# A nanobody against a sunflower phytocyanin domain

A glutamate stands out on one β-strand of this binding site, a negative charge beside a stretch of mostly nonpolar side chains. The target is a phytocyanin domain, a member of the cupredoxin family, from Helianthus annuus.

Target sequence: MPYLKLNLVAVTIIVMAYMHVSTMVRPSLHFVGGIEGWVPPPEPNYYEKWVKGEKFLKYDTAIFIFDTGSHTLAEVTKEAYDTCNTTNPIYIDTWGPAAVELDTVGVHFYICTMHCKSGQKITVDVKPRNDTF

Starting nanobody: QVQLQESGGGLVQAGGSLRLTCALSERTDNLLFLGWFRQPPGKEREFVASLDLSDGTIHYTDSVKGRFTISRDNAENTLYLQMNSLKTEDTAVYYCAALLRNSRDRRRLKFYWGQGTQVTVSS

In silico complex, binder last:
Amino acid sequence: MPYLKLNLVAVTIIVMAYMHVSTMVRPSLHFVGGIEGWVPPPEPNYYEKWVKGEKFLKYDTAIFIFDTGSHTLAEVTKEAYDTCNTTNPIYIDTWGPAAVELDTVGVHFYICTMHCKSGQKITVDVKPRNDTF
Amino acid sequence: QVQLQESGGGLVQAGGSLRLTCALSERTDNLLFLGWFRQPPGKEREFVASLDLSDGTIHYTDSVKGRFTISRDNAENTLYLQMNSLKTEDTAVYYCAALLRNSRDRRRLKFYWGQGTQVTVSS
Repeated sequence: MPYLKLNLVAVTIIVMAYMHVSTMVRPSLHFVGGIEGWVPPPEPNYYEKWVKGEKFLKYDTAIFIFDTGSHTLAEVTKEAYDTCNTTNPIYIDTWGPAAVELDTVGVHFYICTMHCKSGQKITVDVKPRNDTF
Repeated sequence: QVQLQESGGGLVQAGGSLRLTCALSERTDNLLFLGWFRQPPGKEREFVASLDLSDGTIHYTDSVKGRFTISRDNAENTLYLQMNSLKTEDTAVYYCAALLRNSRDRRRLKFYWGQGTQVTVSS
């Protein structure tokens, strides 16, 4: 009987450790804007409402679904975000859809350089991936 | 590099069904996303359905919910879109897409597209 009890406990611990490790190393995908995708928002607070339902962790991927030529994806400074200044983005992707790996903790600002003034902009607050959670 | 090939498009009467197939040229562990998009005549390409490969989550655009079903056959390396109760508004070129993580440059994720297959729904 001791071998059966030890084997069952060891298997349970191994399975739980495997599931825990797998969960911690699998990044989540975020479809920015949900069903609407990356567009001028259908209502003024659309992206603000959408982000409240998301939790962005380091190494997650944000997916911006748009057609090439109709939109862009640019990461910008806070000042450029607030003013919709499109002249010196941190980077820009003109080919849609675009995907961004969230590899830096902190607040990131994204705009469409063609529709920023129409509200096609989003703030993404990337949190550390912490094993104690 | 992975290549995608759609098939199964055609002409069908409203209320009919079609099944689209997307064959992927190679199996890869770097695959993050598989999905279907469509481009109606004179309109931008729009999202239809997706499969998140990290957790198996499926998403549909509202206009196809309950009528379309996305599925995958991992053994055949194939993505499907079963389209039932077709409407004239479903007329479009349908594209499959895959998102892969680049193991050398994690900041460079890339979508791969098929060439598209025409679906025409007549009244």

All structures and binding outcomes here come from computation, not experiment. Residues are numbered sequentially along each chain, without an antibody numbering scheme.

At the start, the binder's F33 and D52 cover target L29, while its CDR3 lies across target I63, P97 and A99 and reaches the glutamate, E101. Each variant is made from the baseline, the best design so far, and is compared with it. Substitutions carry forward only when a variant becomes the baseline.

## F33→Y/F111→H

Predicted binding is greatly reduced by F33→Y/F111→H. In the baseline, binder F33 rests against target L29 and F31, and binder F111 against target I63 and P97. Both new rings bring polar groups to nonpolar surfaces, a plausible cost, although the variant yields no reliable model of the complex.

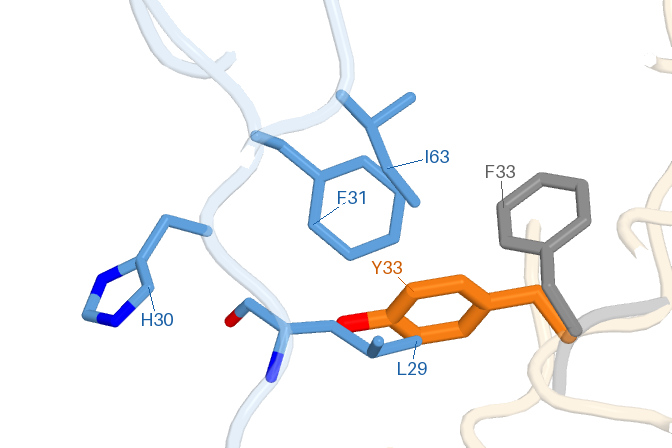
F33→Y is overlaid on the baseline pose, with the old side chain gray, the new one orange and target L29, F31 and I63 blue. Throughout, dashed lines are the polar contacts of just the one model drawn; the discussion ignores those that don't recur across predictions.

## L32→I/N102→S/R107→P/L109→A

With L32→I/N102→S/R107→P/L109→A, predicted binding is improved, and this variant becomes the baseline. Proline gives up the salt bridge from binder R107 to target D103, and alanine gives up the leucine's packing against target T61 and A99. In exchange, binder S102 and the backbone of A109 form hydrogen bonds with target E101, while binder I32 stays marginal. Smaller side chains may let CDR3 settle against the target strand, but no single substitution can take the credit.

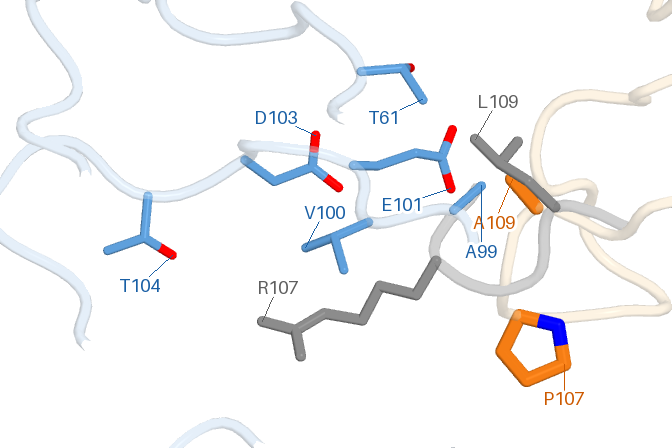
L109→A and R107→P are shown with target T61, A99, E101 and D103.

## S50→M/R101→N/R108→M/A109→N

The combination S50→M/R101→N/R108→M/A109→N sharply reduces predicted binding. Binder S50 and R101 only graze the target in the baseline, whereas binder R108 lies against target Y91 and binder A109 against target E101. The new complex is too uncertain to interpret, though asparagine may crowd the close approach at 109.

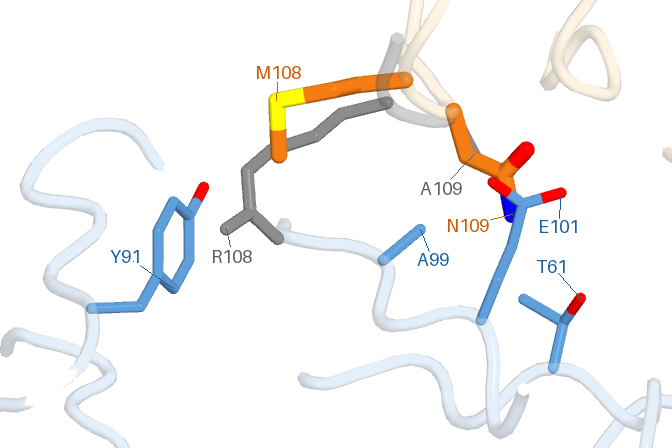
A109→N and R108→M are overlaid on the baseline pose near target Y91, A99 and E101.

## S54→E/L99→S

For S54→E/L99→S, predicted binding is much reduced. Binder S54 normally hydrogen-bonds with target R26 and the backbone of P27, and binder L99 covers target I63 and A99. With no dependable pose, the explanation is an inference: glutamate cannot copy serine's short hydroxyl bond, and serine at 99 leaves nonpolar surface uncovered.

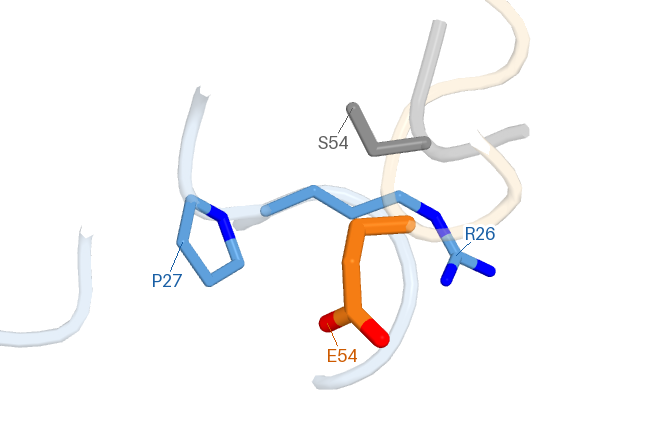
S54→E is shown beside target R26 and P27.

## L99→Q/R108→L

A large reduction in predicted binding follows L99→Q/R108→L, and the binder's placement becomes uncertain. Glutamine would put an amide where leucine meets target I63 and A99. Leucine at binder position 108 may lack the reach and charge that suit arginine to the ring of target Y91.

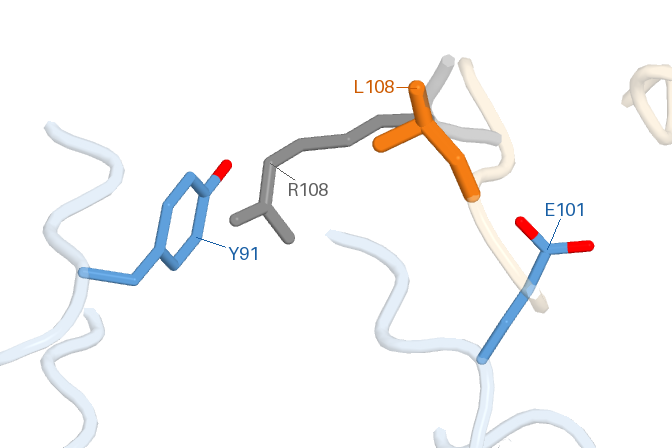
R108→L is overlaid on the baseline pose near target Y91 and E101.

## A109→G/F111→L

The pair A109→G/F111→L leaves predicted binding greatly reduced, with no trustworthy model of the new contacts. Glycine removes the binder's methyl group beside target E101 and may loosen a hydrogen-bonded stretch of backbone. Leucine stays nonpolar but offers target I63 and P97 less surface than phenylalanine.

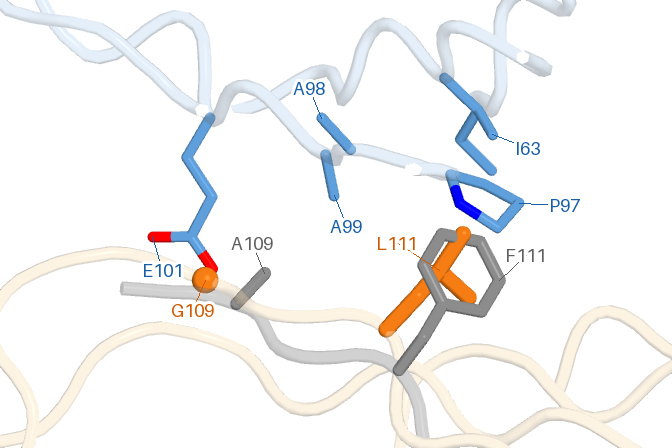
F111→L and A109→G are shown with target I63, P97, A99 and E101.

## D52→T/R108→S

Predicted binding is strongly reduced with D52→T/R108→S. In the baseline, binder D52 contacts target L29, and binder R108 contacts target Y91. Branched threonine may fit poorly, and serine is probably too short to reach the tyrosine, but no reliable structure tests either idea.

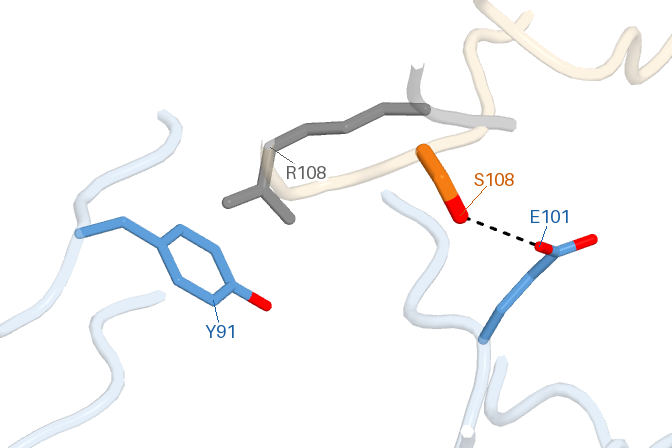
R108→S is shown with target Y91 and E101.

## I32→L/L99→A/A109→F/F111→M

Together, I32→L/L99→A/A109→F/F111→M reduce predicted binding by a wide margin and leave the pose unresolved. Binder position 32 merely regains its starting residue. The other substitutions shrink or reshape the cover over target I63, P97 and A99 and add a bulky ring beside target E101. All the new residues are nonpolar, which suggests that shape matters as well as hydrophobicity.

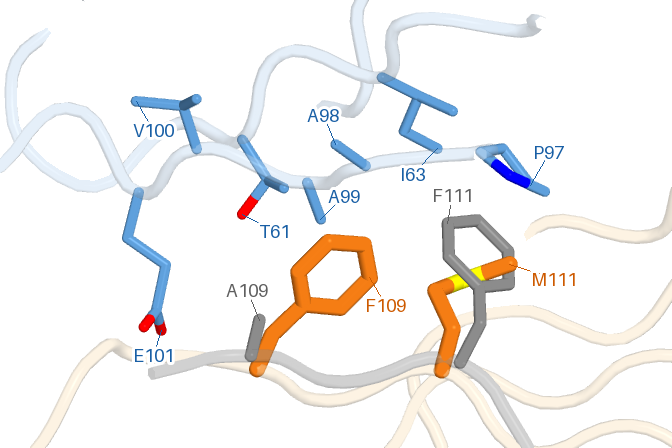
A109→F and F111→M are overlaid on the baseline pose near target I63, P97, A99 and E101.

## L99→F/S102→N

The variant L99→F/S102→N has far lower predicted binding and no well-defined complex. Phenylalanine may be too large for the space leucine fills against target I63 and A99. Binder position 102 returns to asparagine, which made no stable contact in the starting design, so serine's hydrogen bonding to target E101 is probably lost.

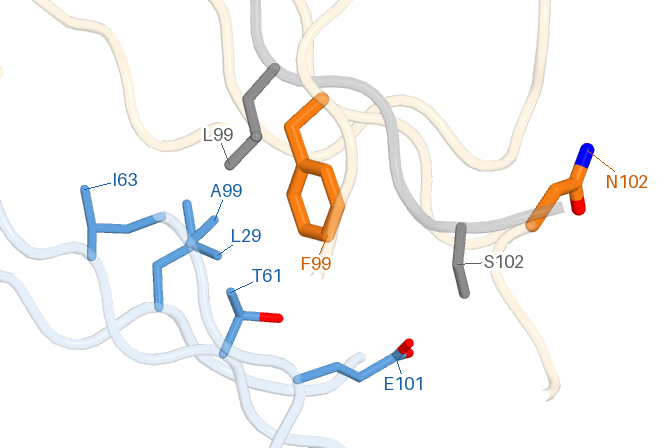
L99→F and S102→N are shown with target I63, A99 and E101.

## R108→Y/F111→Y

With R108→Y/F111→Y, predicted binding is greatly reduced. A rigid ring replaces the flexible binder arginine beside target Y91, and a hydroxyl joins the binder ring that meets target I63 and P97. Either could disturb the fit, and the model is too uncertain to separate them.

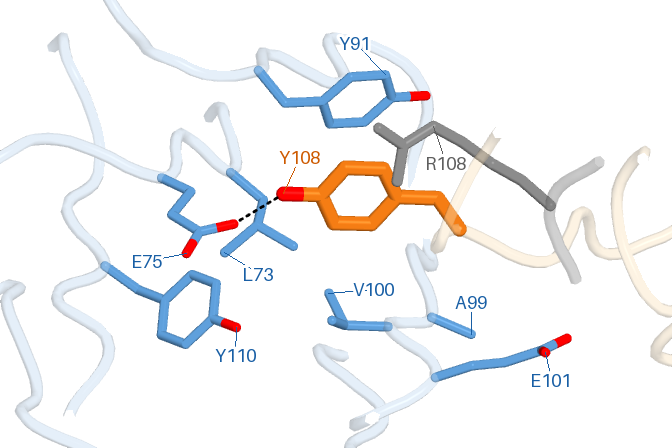
R108→Y is shown among target L73, E75, Y91 and E101.

## S50→F/R108→V

Predicted binding is reduced by S50→F/R108→V. Binder F50 makes fuller contact with target F31 than serine does, but binder V108 leaves target Y91 and only brushes target A99. In the framework, binder Q39 and R45 gain polar bonds to target D67 as binder E44 loses contact with it. Hydrogen bonds from binder S102 and A109 to target E101 disappear, so the losses along CDR3 appear to outweigh the gains.

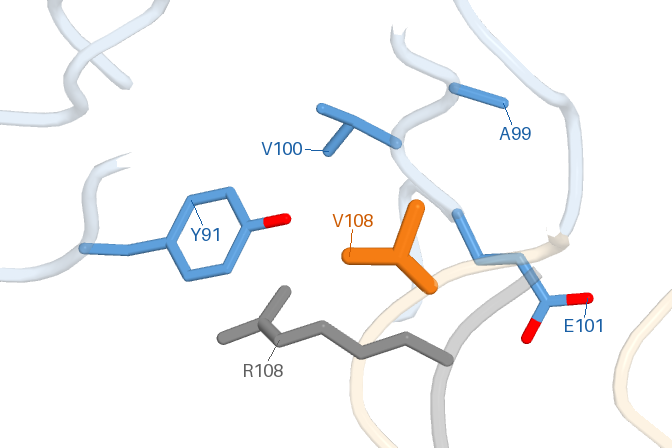
R108→V is shown with target Y91, A99 and E101.

## F33→R/S54→W

The substitutions F33→R/S54→W bring a steep reduction in predicted binding, and no credible pose emerges. Arginine would set a charge against the nonpolar target residues L29, F31 and I63. Tryptophan probably cannot fit where the binder's serine bonds to the target loop at R26 and P27.

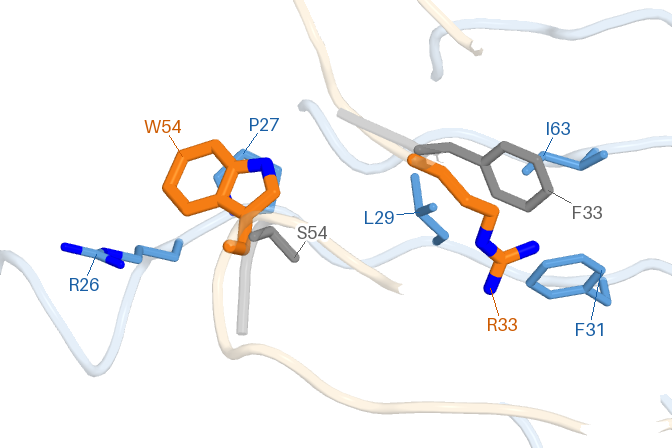
F33→R and S54→W are overlaid on the baseline pose near target R26, P27, L29 and F31.

## D29→P/D55→N

Predicted binding is improved by D29→P/D55→N, and both substitutions enter the baseline. Binder position 29 has no stable target contact before or after. Binder N55 comes lightly against target P27 and S28, where aspartate had no lasting contact, and binder F47 gains contact with target I65. These small changes do not clearly explain the result, though proline may stiffen CDR1 and shedding negative charge may suit a site with several acidic residues.

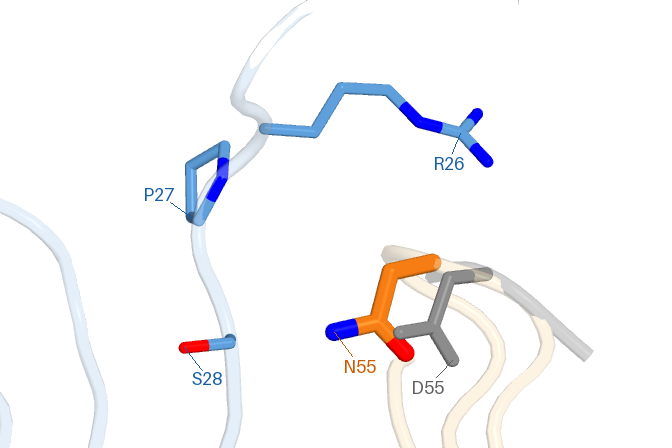
D55→N is shown beside target R26, P27 and S28.

## D52→W/L99→V

For D52→W/L99→V, predicted binding is sharply reduced and the new contacts cannot be assigned. In this baseline, binder D52 both touches target L29 and hydrogen-bonds to its backbone, an arrangement tryptophan is unlikely to keep. Valine is shorter than leucine and may not span target I63 and A99.

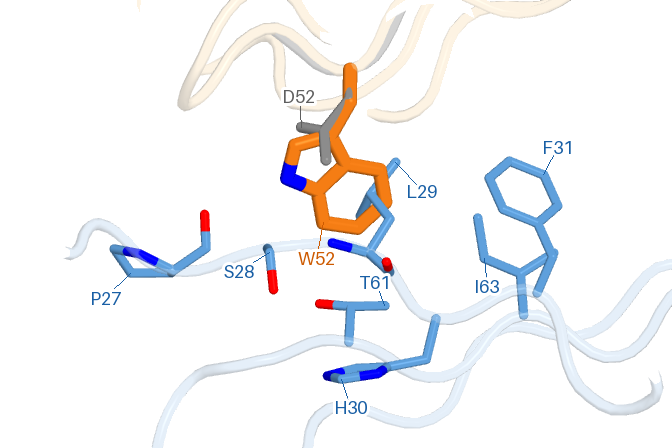
D52→W is overlaid on the baseline pose near target S28, L29 and F31.

## F33→M/L53→I

The pair F33→M/L53→I greatly improves predicted binding and is carried forward. Binder M33 keeps contact with target L29 but gives up target F31 and I63, while binder position 53 stays off the interface. Elsewhere, binder I32 meets target E101, and binder N55 settles against target R26 and bonds to the backbone of target P27. Binder F47 loses its contact with target I65, and binder S102 its hydrogen bonding to target E101. Flexible methionine may let the neighbouring loops seat better, although isoleucine could also contribute by shaping CDR2.

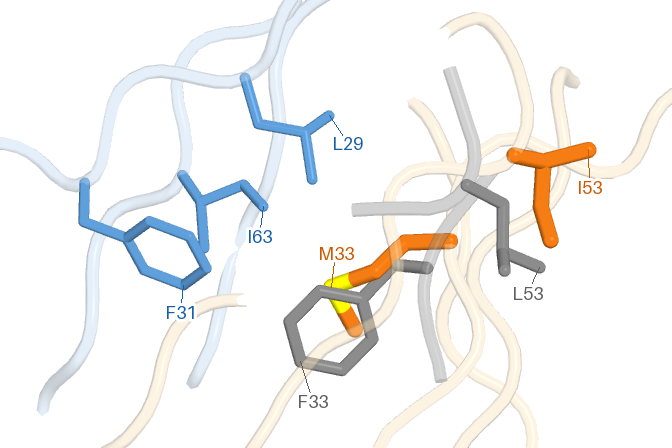
F33→M and L53→I are shown with target L29, F31 and I63.

## D52→A/L99→S

Predicted binding is greatly reduced with D52→A/L99→S, which gives no reliable complex. Alanine's side chain cannot hydrogen-bond to the backbone of target L29, and serine would withdraw the binder's nonpolar cover from target I63 and A99.

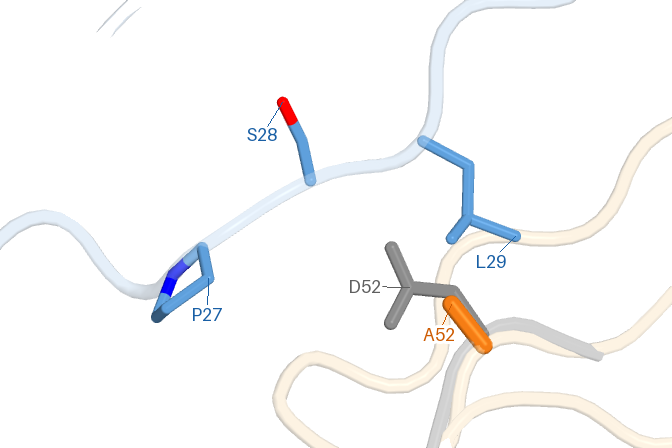
D52→A is overlaid on the baseline pose near target P27, S28 and L29.

## The resulting design

The best design carries D29→P/L32→I/F33→M/L53→I/D55→N/N102→S/R107→P/L109→A. Its predicted binding is greatly improved over the start, and its interface is modelled with confidence.

Final nanobody: QVQLQESGGGLVQAGGSLRLTCALSERTPNLIMLGWFRQPPGKEREFVASLDISNGTIHYTDSVKGRFTISRDNAENTLYLQMNSLKTEDTAVYYCAALLRSSRDRPRAKFYWGQGTQVTVSS

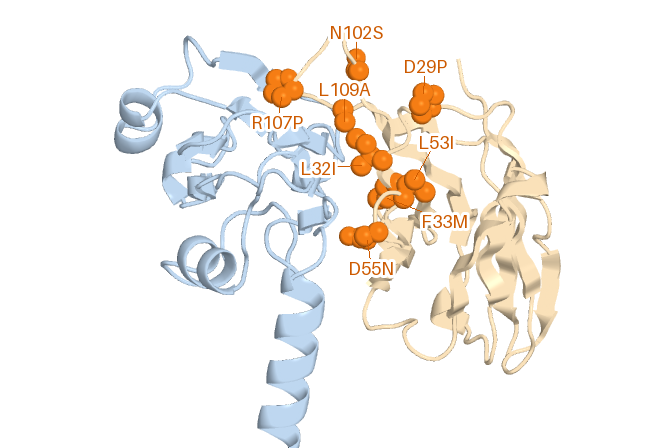
The final complex shows the target in pale blue and the binder in pale orange, with side chains that differ from the start as orange spheres.

## What this target wants from a binder

Every variant combines substitutions, so preferences at single positions are inferences. The predictions favor a well-fitted nonpolar centre: binder L99 against target I63 and A99, binder F111 and W113 against target P97, and binder M33 against target L29.

Around that centre, they favor bonds to the target's backbone. Short polar side chains at binder D52, S54 and N55 engage target P27 and L29. Compact P107 and A109 in the binder pair backbone to backbone with target E101 and A99. Binder R108 lies along target Y91 and bonds to the backbone of target I92, while binder R101 and R106 form salt bridges with target E101 and D103, respectively.

The predictions disfavor variants that replace binder D52, L99, R108 or F111, even with similar residues. They also argue against tyrosine or arginine at 33, large side chains at 54, and either glycine or added bulk at 109.